Mutating a nanobody against an HdeA/HdeB family protein

Target, an HdeA/HdeB family protein from Bosea: MRRLAAALVSLAACSSLLHAQTAAPLDQQQFATACYAWRDHVLNAVRLNSGTGVLSADDASAMNGLTEILGKRCGGDDPQRMLHLFAVVLEALSDQGYQQ

Starting nanobody (VHH), numbered sequentially along the chain: DVQLVESGGGLVQPGGSLRLSCAASESISSFRFMAWYRQGPGEQRELVAVIILEDFELYADSVKGRFTISRDNAKNMVYLLMSNLRPEDTAVYYCNRSGPGPWGQGTQVTVSS

Predicted structure:
């Protein structure tokens, strides 16, 4: 749980860096790239934490499934919306106490 | 802590329908997402459907077009309407607001002729 919360904080820091690109808005390709990067980051964090016993097999499978279903939409016709929805889900997971 | 209790499972023939219910112990109006998972014998728990905010729905490919997730904030209920059920839909079904635990007991769905 603590490692997953740290991963979510790292994703928030990456989002802050994206906002620092204020000279021009991100295009749809840049939003999709960020969305896939968030997917990959969470999947990797789940893999690392399940190997240590922090996440049970059922918890890891549930997190992977949620992350994959969101990630399938990163390449759709509105990747900016998907990035936003991905962030909403990740913040909700963090707010449920994975930071302890 | 919010308690989530699944119900509505049962034995049904292929092609049949069931509606699963997820009752929450407190208001769900602040929940940013709710999901249904399932776990068959000897299998890992897999995501079936998620509803994000009030009405943005996503489904696993295996159930798309057959299952509908919905939420009723006034009743503190989340539903999974399952239609055209197949033997491979046989599993224990769980609702969850977070993905990782804690998990309830679930509700058994058995599709058999």
């Amino acid at each position: 749980m603590r490692r997953l919360a740290a991963a979510l904080v790292s994703l928030a820091a990456c989002s802050s860096l994206l906002h620092a690109q204020t000279a021009a808005p991100l295009d749809q390709q840049q939003f999709a790239t960020a969305c896939y990067a968030w997917r990959d980051h969470v999947l990797n964090a789940v893999r690392l934490n399940s190997g240590t016993g922090v996440l049970s097999a059922d918890d890891a499978s549930a997190m992977n499934g949620l992350t994959e279903i969101l990630g399938k939409r990163c390449g759709g016709d509105d990747p900016q919306r998907m990035l936003h929805l991905f962030a909403v889900v990740l913040e909700a997971l963090s707010d449920q106490g994975y930071q302890q | 802590d919010v308690q989530l209790v699944e119900s509505g499972g049962g034995l049904v023939q292929p092609g049949g329908s069931l509606r699963l219910s997820c009752a929450a112990s407190e208001s769900i109006s602040s929940f940013r997402f709710m999901a249904w998972y399932r776990q068959g014998p000897g299998e890992q728990r897999e995501l079936v459907a998620v509803i994000i905010l009030e009405d943005f729905e996503l489904y696993a490919d295996s159930v798309k077009g057959r299952f509908t997730i919905s939420r009723d904030n006034a009743k503190n209920m989340v539903y999974l309407l399952m239609s055209n059920l197949r033997p491979e839909d046989t599993a224990v079904y769980y609702c969850n607001r977070s993905g990782p635990g804690p998990w309830g007991q679930g509700t058994q769905v058995t599709v058999s002729s």

Every structure and binding outcome here comes from computer prediction, and none has been measured.

Mutant 1. I52N, in CDR2, has an estimated affinity far below that of the starting design. The isoleucine rests against the target's L85 and V89, whereas asparagine only grazes L85. A polar amide is probably a poor partner for these greasy helix side chains. The starting design remains the current lead.

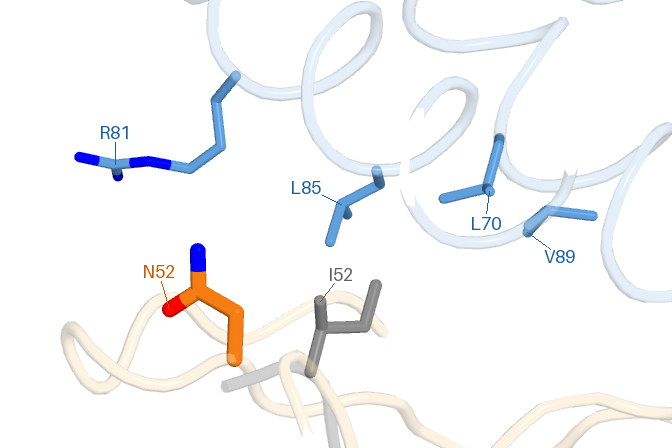
I52N near target L70, R81, L85 and V89, with the old side chain gray, the new one orange and target residues blue. These views use one predicted model apiece and draw its polar contacts as dashes; the description keeps to bonds found in a majority of the models.

Mutant 2. For L53I, also in CDR2, the computed result is weaker binding than the current lead. Leucine brushes the target's L85 and V88, and isoleucine brushes H84 instead. Such faint contacts don't explain the loss, and the leucine stays.

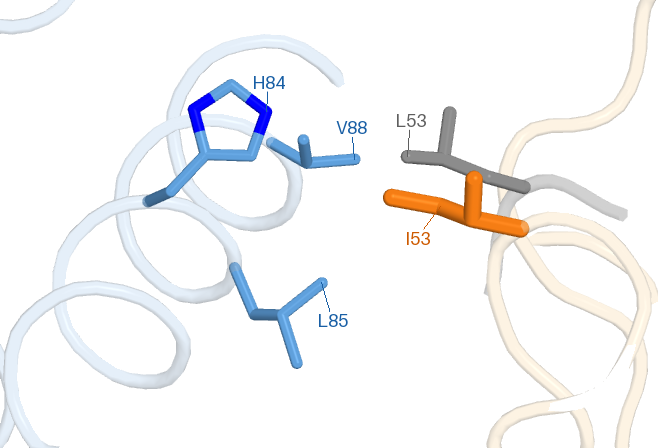
L53I with target H84, L85 and V88.

Mutant 3. With S98Q and P100T together in CDR3, the model gives essentially unaltered binding. Serine only skims the target, while Q98 settles against its A92. Threonine keeps the proline's contact with target D59, gives up M63, L93 and Y98, and hydrogen bonds to Q96. Gains and losses may cancel, and neither mutation is kept.

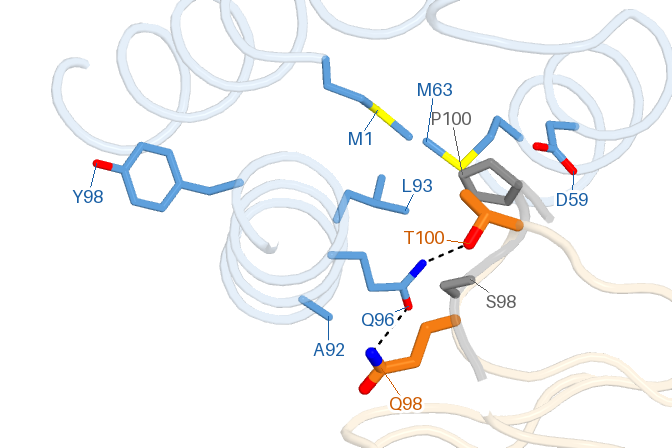
S98Q and P100T with target D59, M63, A92, L93, Q96 and Y98.

Mutant 4. The affinity of F56V, in CDR2, is estimated to be much lower than the current lead's. The phenylalanine ring lies across the target's R81, M82 and L85, but valine hardly reaches R81. Both residues are hydrophobic, so the likely problem is lost size and reach. F56 stays.

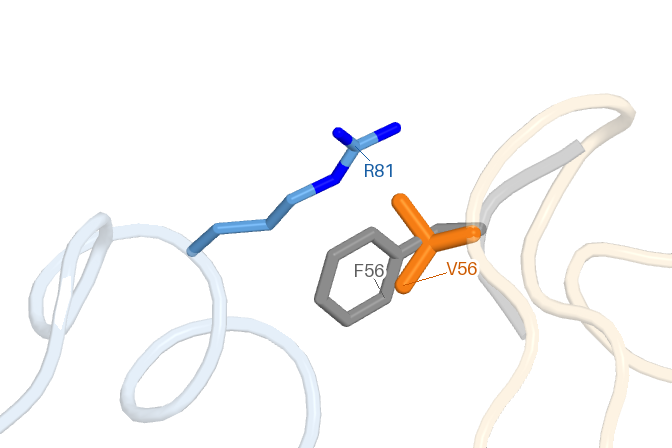
F56V beside target R81, with the old binder laid onto the new pose.

Mutant 5. F56Y in CDR2 plus G99P in CDR3 is computed to bind more tightly. Tyrosine keeps a ring against the target's M82 and adds a hydrogen bond to R73. Where glycine made only glancing contact, proline sits against target A62 and M63, and it may stiffen the loop too. The binder's framework R45 also gains a backbone hydrogen bond with target A62. Either mutation could be responsible, and both go into the new current lead.

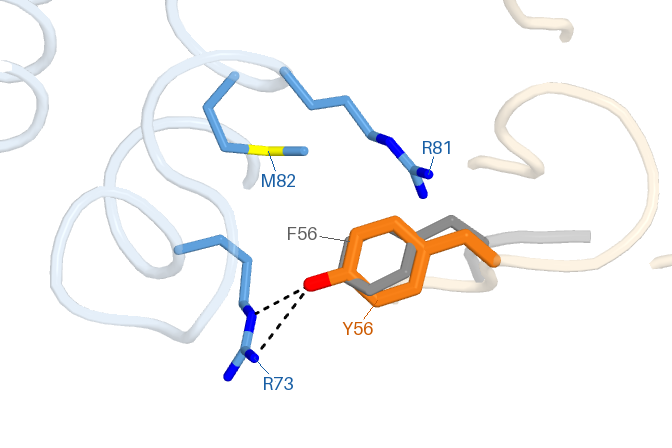
F56Y with target R73, R81 and M82, the old binder laid onto the new pose.

Mutant 6. The model reports impaired binding for P99R in CDR3. Proline's close fit with target A62 and M63 gives way to an arginine that just grazes A92, D95 and Q96. The backbone hydrogen bond from binder R45 to target A62 goes as well. This nonpolar spot seems to suit a compact ring better than a long, charged chain, and P99 is retained.

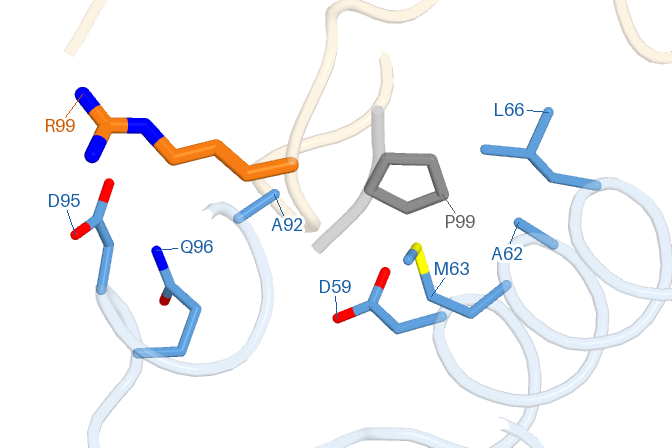
P99R with target A62, M63, A92, D95 and Q96.

Mutant 7. L58Y, in CDR2, has an estimated affinity close to the current lead's. Tyrosine keeps the leucine's contacts with target I69, L70 and R73 and extends to M82 and L85. However, the binder sits differently: its R32 gains a salt bridge to target E91, while its F33 leaves L85 and V88. The larger ring appears to redistribute contacts without a net benefit, so L58 stays.

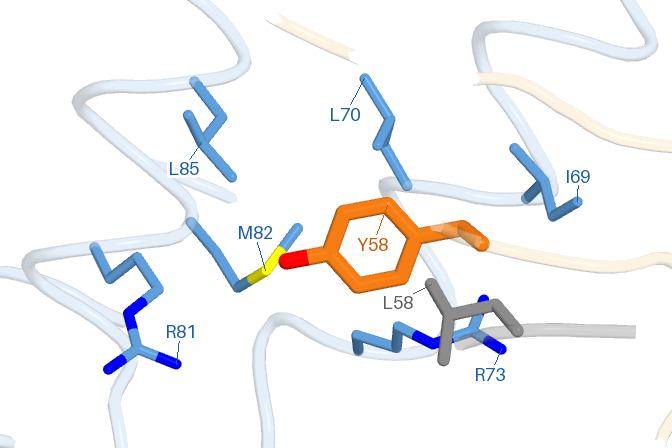
L58Y with target I69, L70, R73, M82 and L85.

Mutant 8. For L53D, in CDR2, the calculation gives tighter binding. In the current lead this leucine has no consistent contact with the target, whereas aspartate forms a salt bridge with target R81. Turning an idle hydrophobic side chain into a charge partner plausibly outweighs the contact lost between binder F33 and target L85. D53 is carried forward.

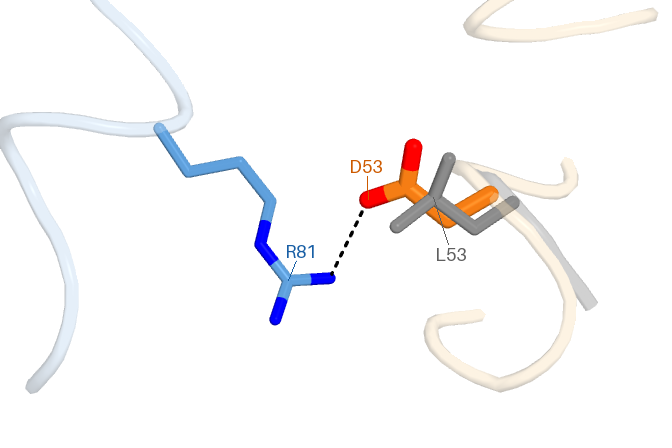
L53D beside target R81.

Mutant 9. R32K in CDR1 with G101S in CDR3 gives improved binding in the model. The arginine touches target L85 but also lies near the like-charged R81. Lysine keeps L85 without that close approach, which may ease repulsion. Serine loses the glycine's backbone hydrogen bond to target D59 and only brushes A92 and Q96. Elsewhere, binder F33 regains target L85 and binder R45 loses its salt bridge to target D58. The two effects can't be separated, and the pair becomes part of the current lead.

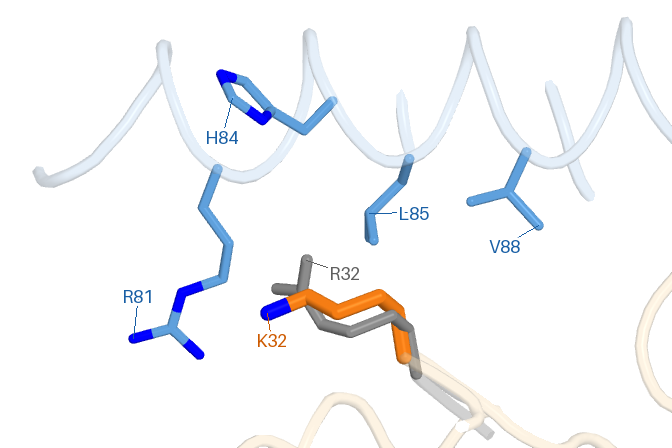
R32K with target R81, H84, L85 and V88.

Mutant 10. L58Y in CDR2 combined with P100I in CDR3 has a far lower estimated affinity than the current lead. Proline nestles among target L55, D59, M63, A92, L93, Q96 and Y98, and isoleucine holds only D59, Q96 and Y98. The new tyrosine trades target I69 for M82, and binder Y56 loses its hydrogen bond to target R73. L58Y alone was neutral in an earlier background, which casts suspicion on P100I, though the combination could be at fault. Neither is kept.

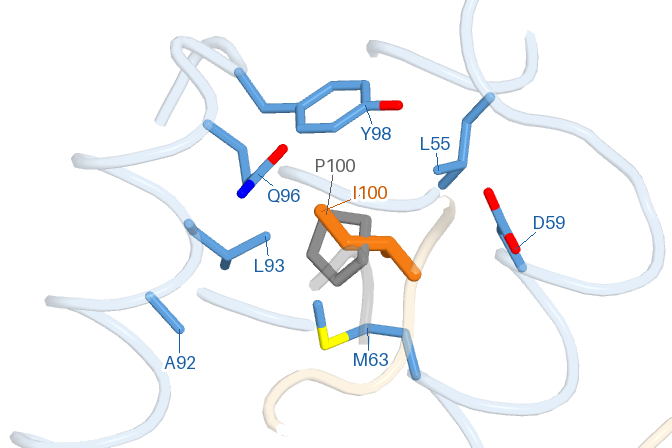
P100I with target L55, D59, M63, A92, L93, Q96 and Y98.

Mutant 11. Computed binding is much weaker for F33E in CDR1 plus P102H in CDR3. The model cannot place this mutant on the target reliably, so its contacts are unknown. In the current lead, F33 covers target L66, L85 and V88, while P102 merely skims Q96. Putting a charge into that hydrophobic patch is the likelier cause, though it isn't tested alone. Both mutations are discarded.

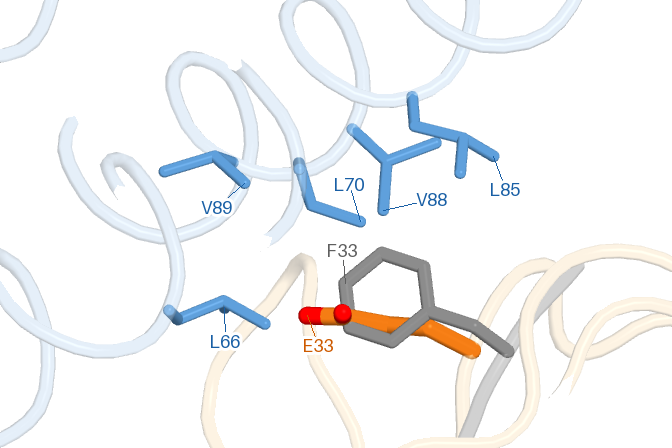
F33E laid onto the earlier design's pose, with target L66, L85, V88 and V89.

Mutant 12. The model shows badly impaired binding for S98N with P102W, both in CDR3. Serine grazes target L66, V89 and A92, and asparagine is just as marginal against M63 and L66. Tryptophan finds no lasting partner in place of the proline's light touch on target Q96. Farther away, binder Q39 loses its hydrogen bond to target D58, although R45 recovers its salt bridge there. The contacts don't account well for so large a drop, and the current lead stands.

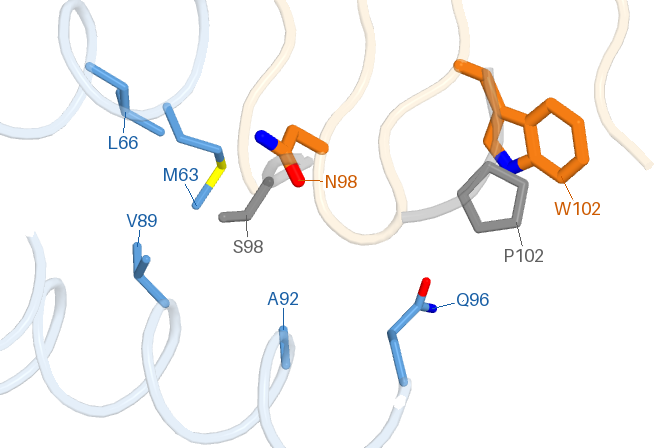
S98N and P102W with target M63, L66, V89, A92 and Q96.

Mutant 13. D53H in CDR2 together with S98N in CDR3 has an estimated affinity far below the current lead's. Histidine gives up the salt bridge to target R81 and leans on V88, while asparagine makes firmer contact with A92 than serine did. The binder repositions, with its K32 turning to target E91 and its F33 leaving L85 and V88. Losing the R81 pairing is a reasonable explanation, but S98N may contribute. Neither is adopted.

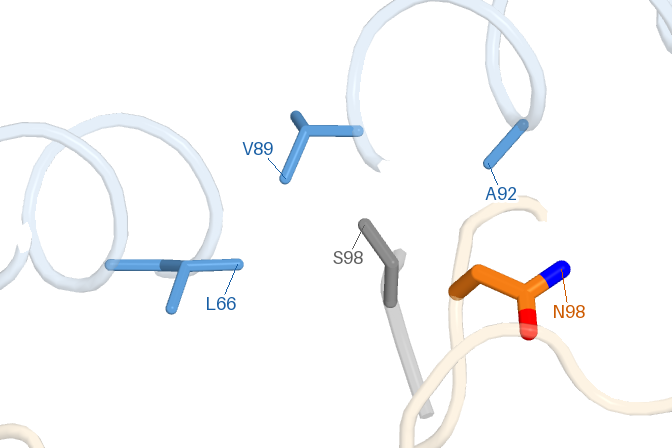
S98N with target L66, V89 and A92.

Mutant 14. D53L and Y56F restore two original CDR2 residues, and the computed binding is far weaker. Both side chains now touch target L85, but the salt bridge to R81 and the hydrogen bond to R73 are gone. Binder F33 also slips off target L85 and V88. Extra hydrophobic contact apparently can't replace polar partners for these arginines, in line with mutant 8. D53 and Y56 stay.

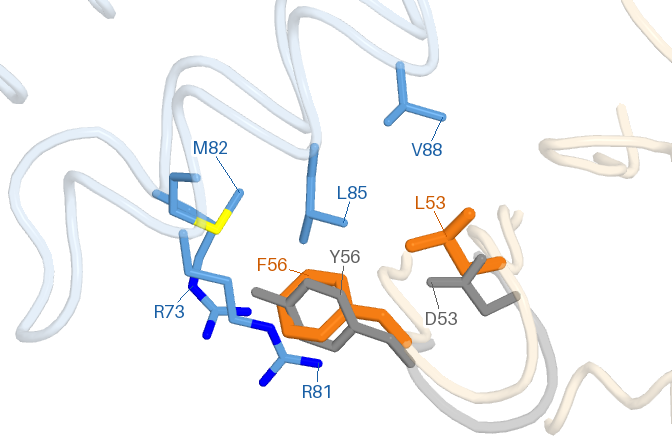
D53L and Y56F with target R73, R81, M82 and L85, the old binder laid onto the new pose.

Mutant 15. For F33P in CDR1 plus P99Q in CDR3, the model gives severely impaired binding. No trustworthy arrangement of the complex emerges, so new contacts can't be read. The mutations remove the aromatic ring from target L66, L85 and V88 and the proline from A62 and M63. Either loss could matter, and a proline at binder position 33 might also distort the backbone. The current lead is unchanged.

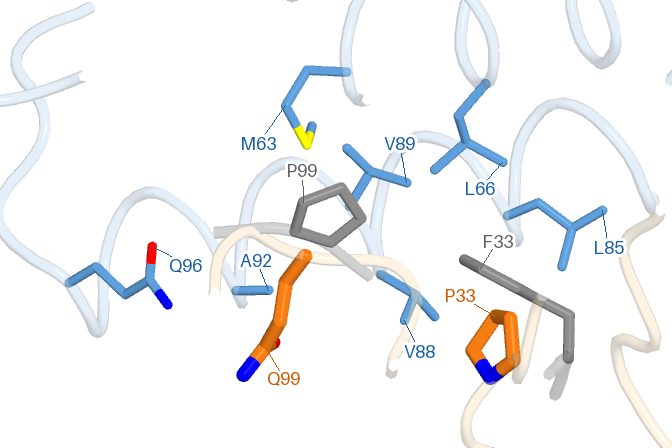
F33P and P99Q with target M63, L66, L85, V88 and A92.

Mutant 16. F33R in CDR1 with L58F in CDR2 has a much lower estimated affinity than the current lead. Arginine still touches target L66 and V88 and hydrogen bonds to the V88 backbone, but it loses L85. F58 keeps the leucine's contacts with target I69, L70 and R73 and adds L85. Since a ring was tolerated there in mutant 7, a charge in the hydrophobic patch is the stronger suspect, without being proven. Both are dropped.

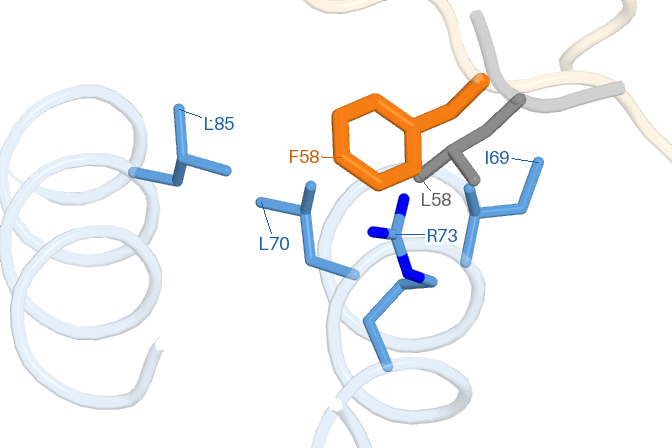
L58F with target I69, L70, R73 and L85.

Mutant 17. F33Y in CDR1 plus R97S in CDR3 is computed to bind far more weakly. Tyrosine keeps target L66 but loses L85 and V88, and serine lacks even the arginine's slight contact with V88 and E91. The binder settles in a different position, and its Q39 loses the hydrogen bond to target D58. The added hydroxyl may be unwelcome, or R97 may help support the loops. Neither mutation is kept.

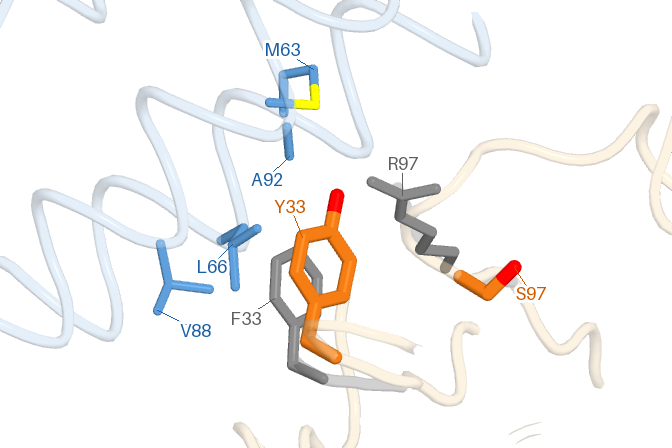
F33Y and R97S with target M63, L66, V88 and A92, the old binder laid onto the new pose.

The best design overall is mutant 9, which carries R32K, L53D, F56Y, G99P and G101S. It is predicted to bind far better than the starting nanobody, and its interface is modelled with confidence.

Final sequence: DVQLVESGGGLVQPGGSLRLSCAASESISSFKFMAWYRQGPGEQRELVAVIIDEDYELYADSVKGRFTISRDNAKNMVYLLMSNLRPEDTAVYYCNRSPPSPWGQGTQVTVSS

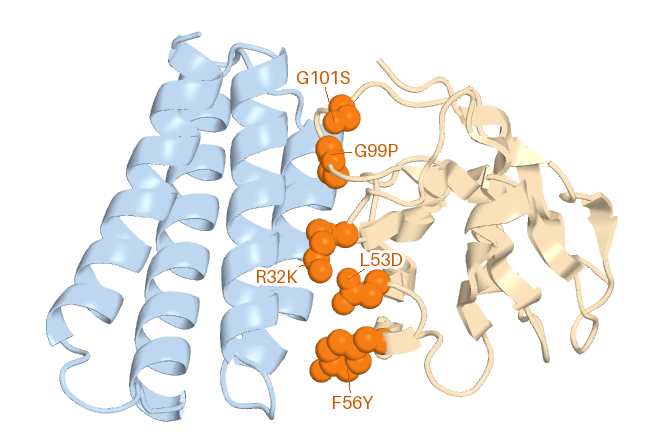
The final complex, with the target pale blue, the binder pale orange and side chains that differ from the start as orange spheres.

So what does this target want? The predictions favor nonpolar cover for the helical surface around its L66, I69, L70, M82, L85 and V88, supplied by binder F33, L47, V50, I52 and L58. Every mutant that replaces F33 fares much worse, though each carries a second mutation. Beside this patch, the target's arginines favor an acid at binder position 53 for R81 and a large ring at 56, where tyrosine can also hydrogen bond to R73.

In CDR3, the predictions favor compact prolines, with P99 against target A62 and M63 and P100 among M63, L93 and Y98, although threonine at 100 is tolerated alongside S98Q in an earlier background. The framework contributes too, with binder Q39 and W103 hydrogen bonding to target D58 and D59, and binder R45 to S61 and A62. K32 and S101 help only as a pair, as far as these mutants show.

The predictions argue against a polar residue at binder position 52, a small one at 56, arginine at 99, loss of the acid at 53 and, less directly, a charge at 33. Extra bulk at 58 brings no predicted gain, even when it touches more of the target.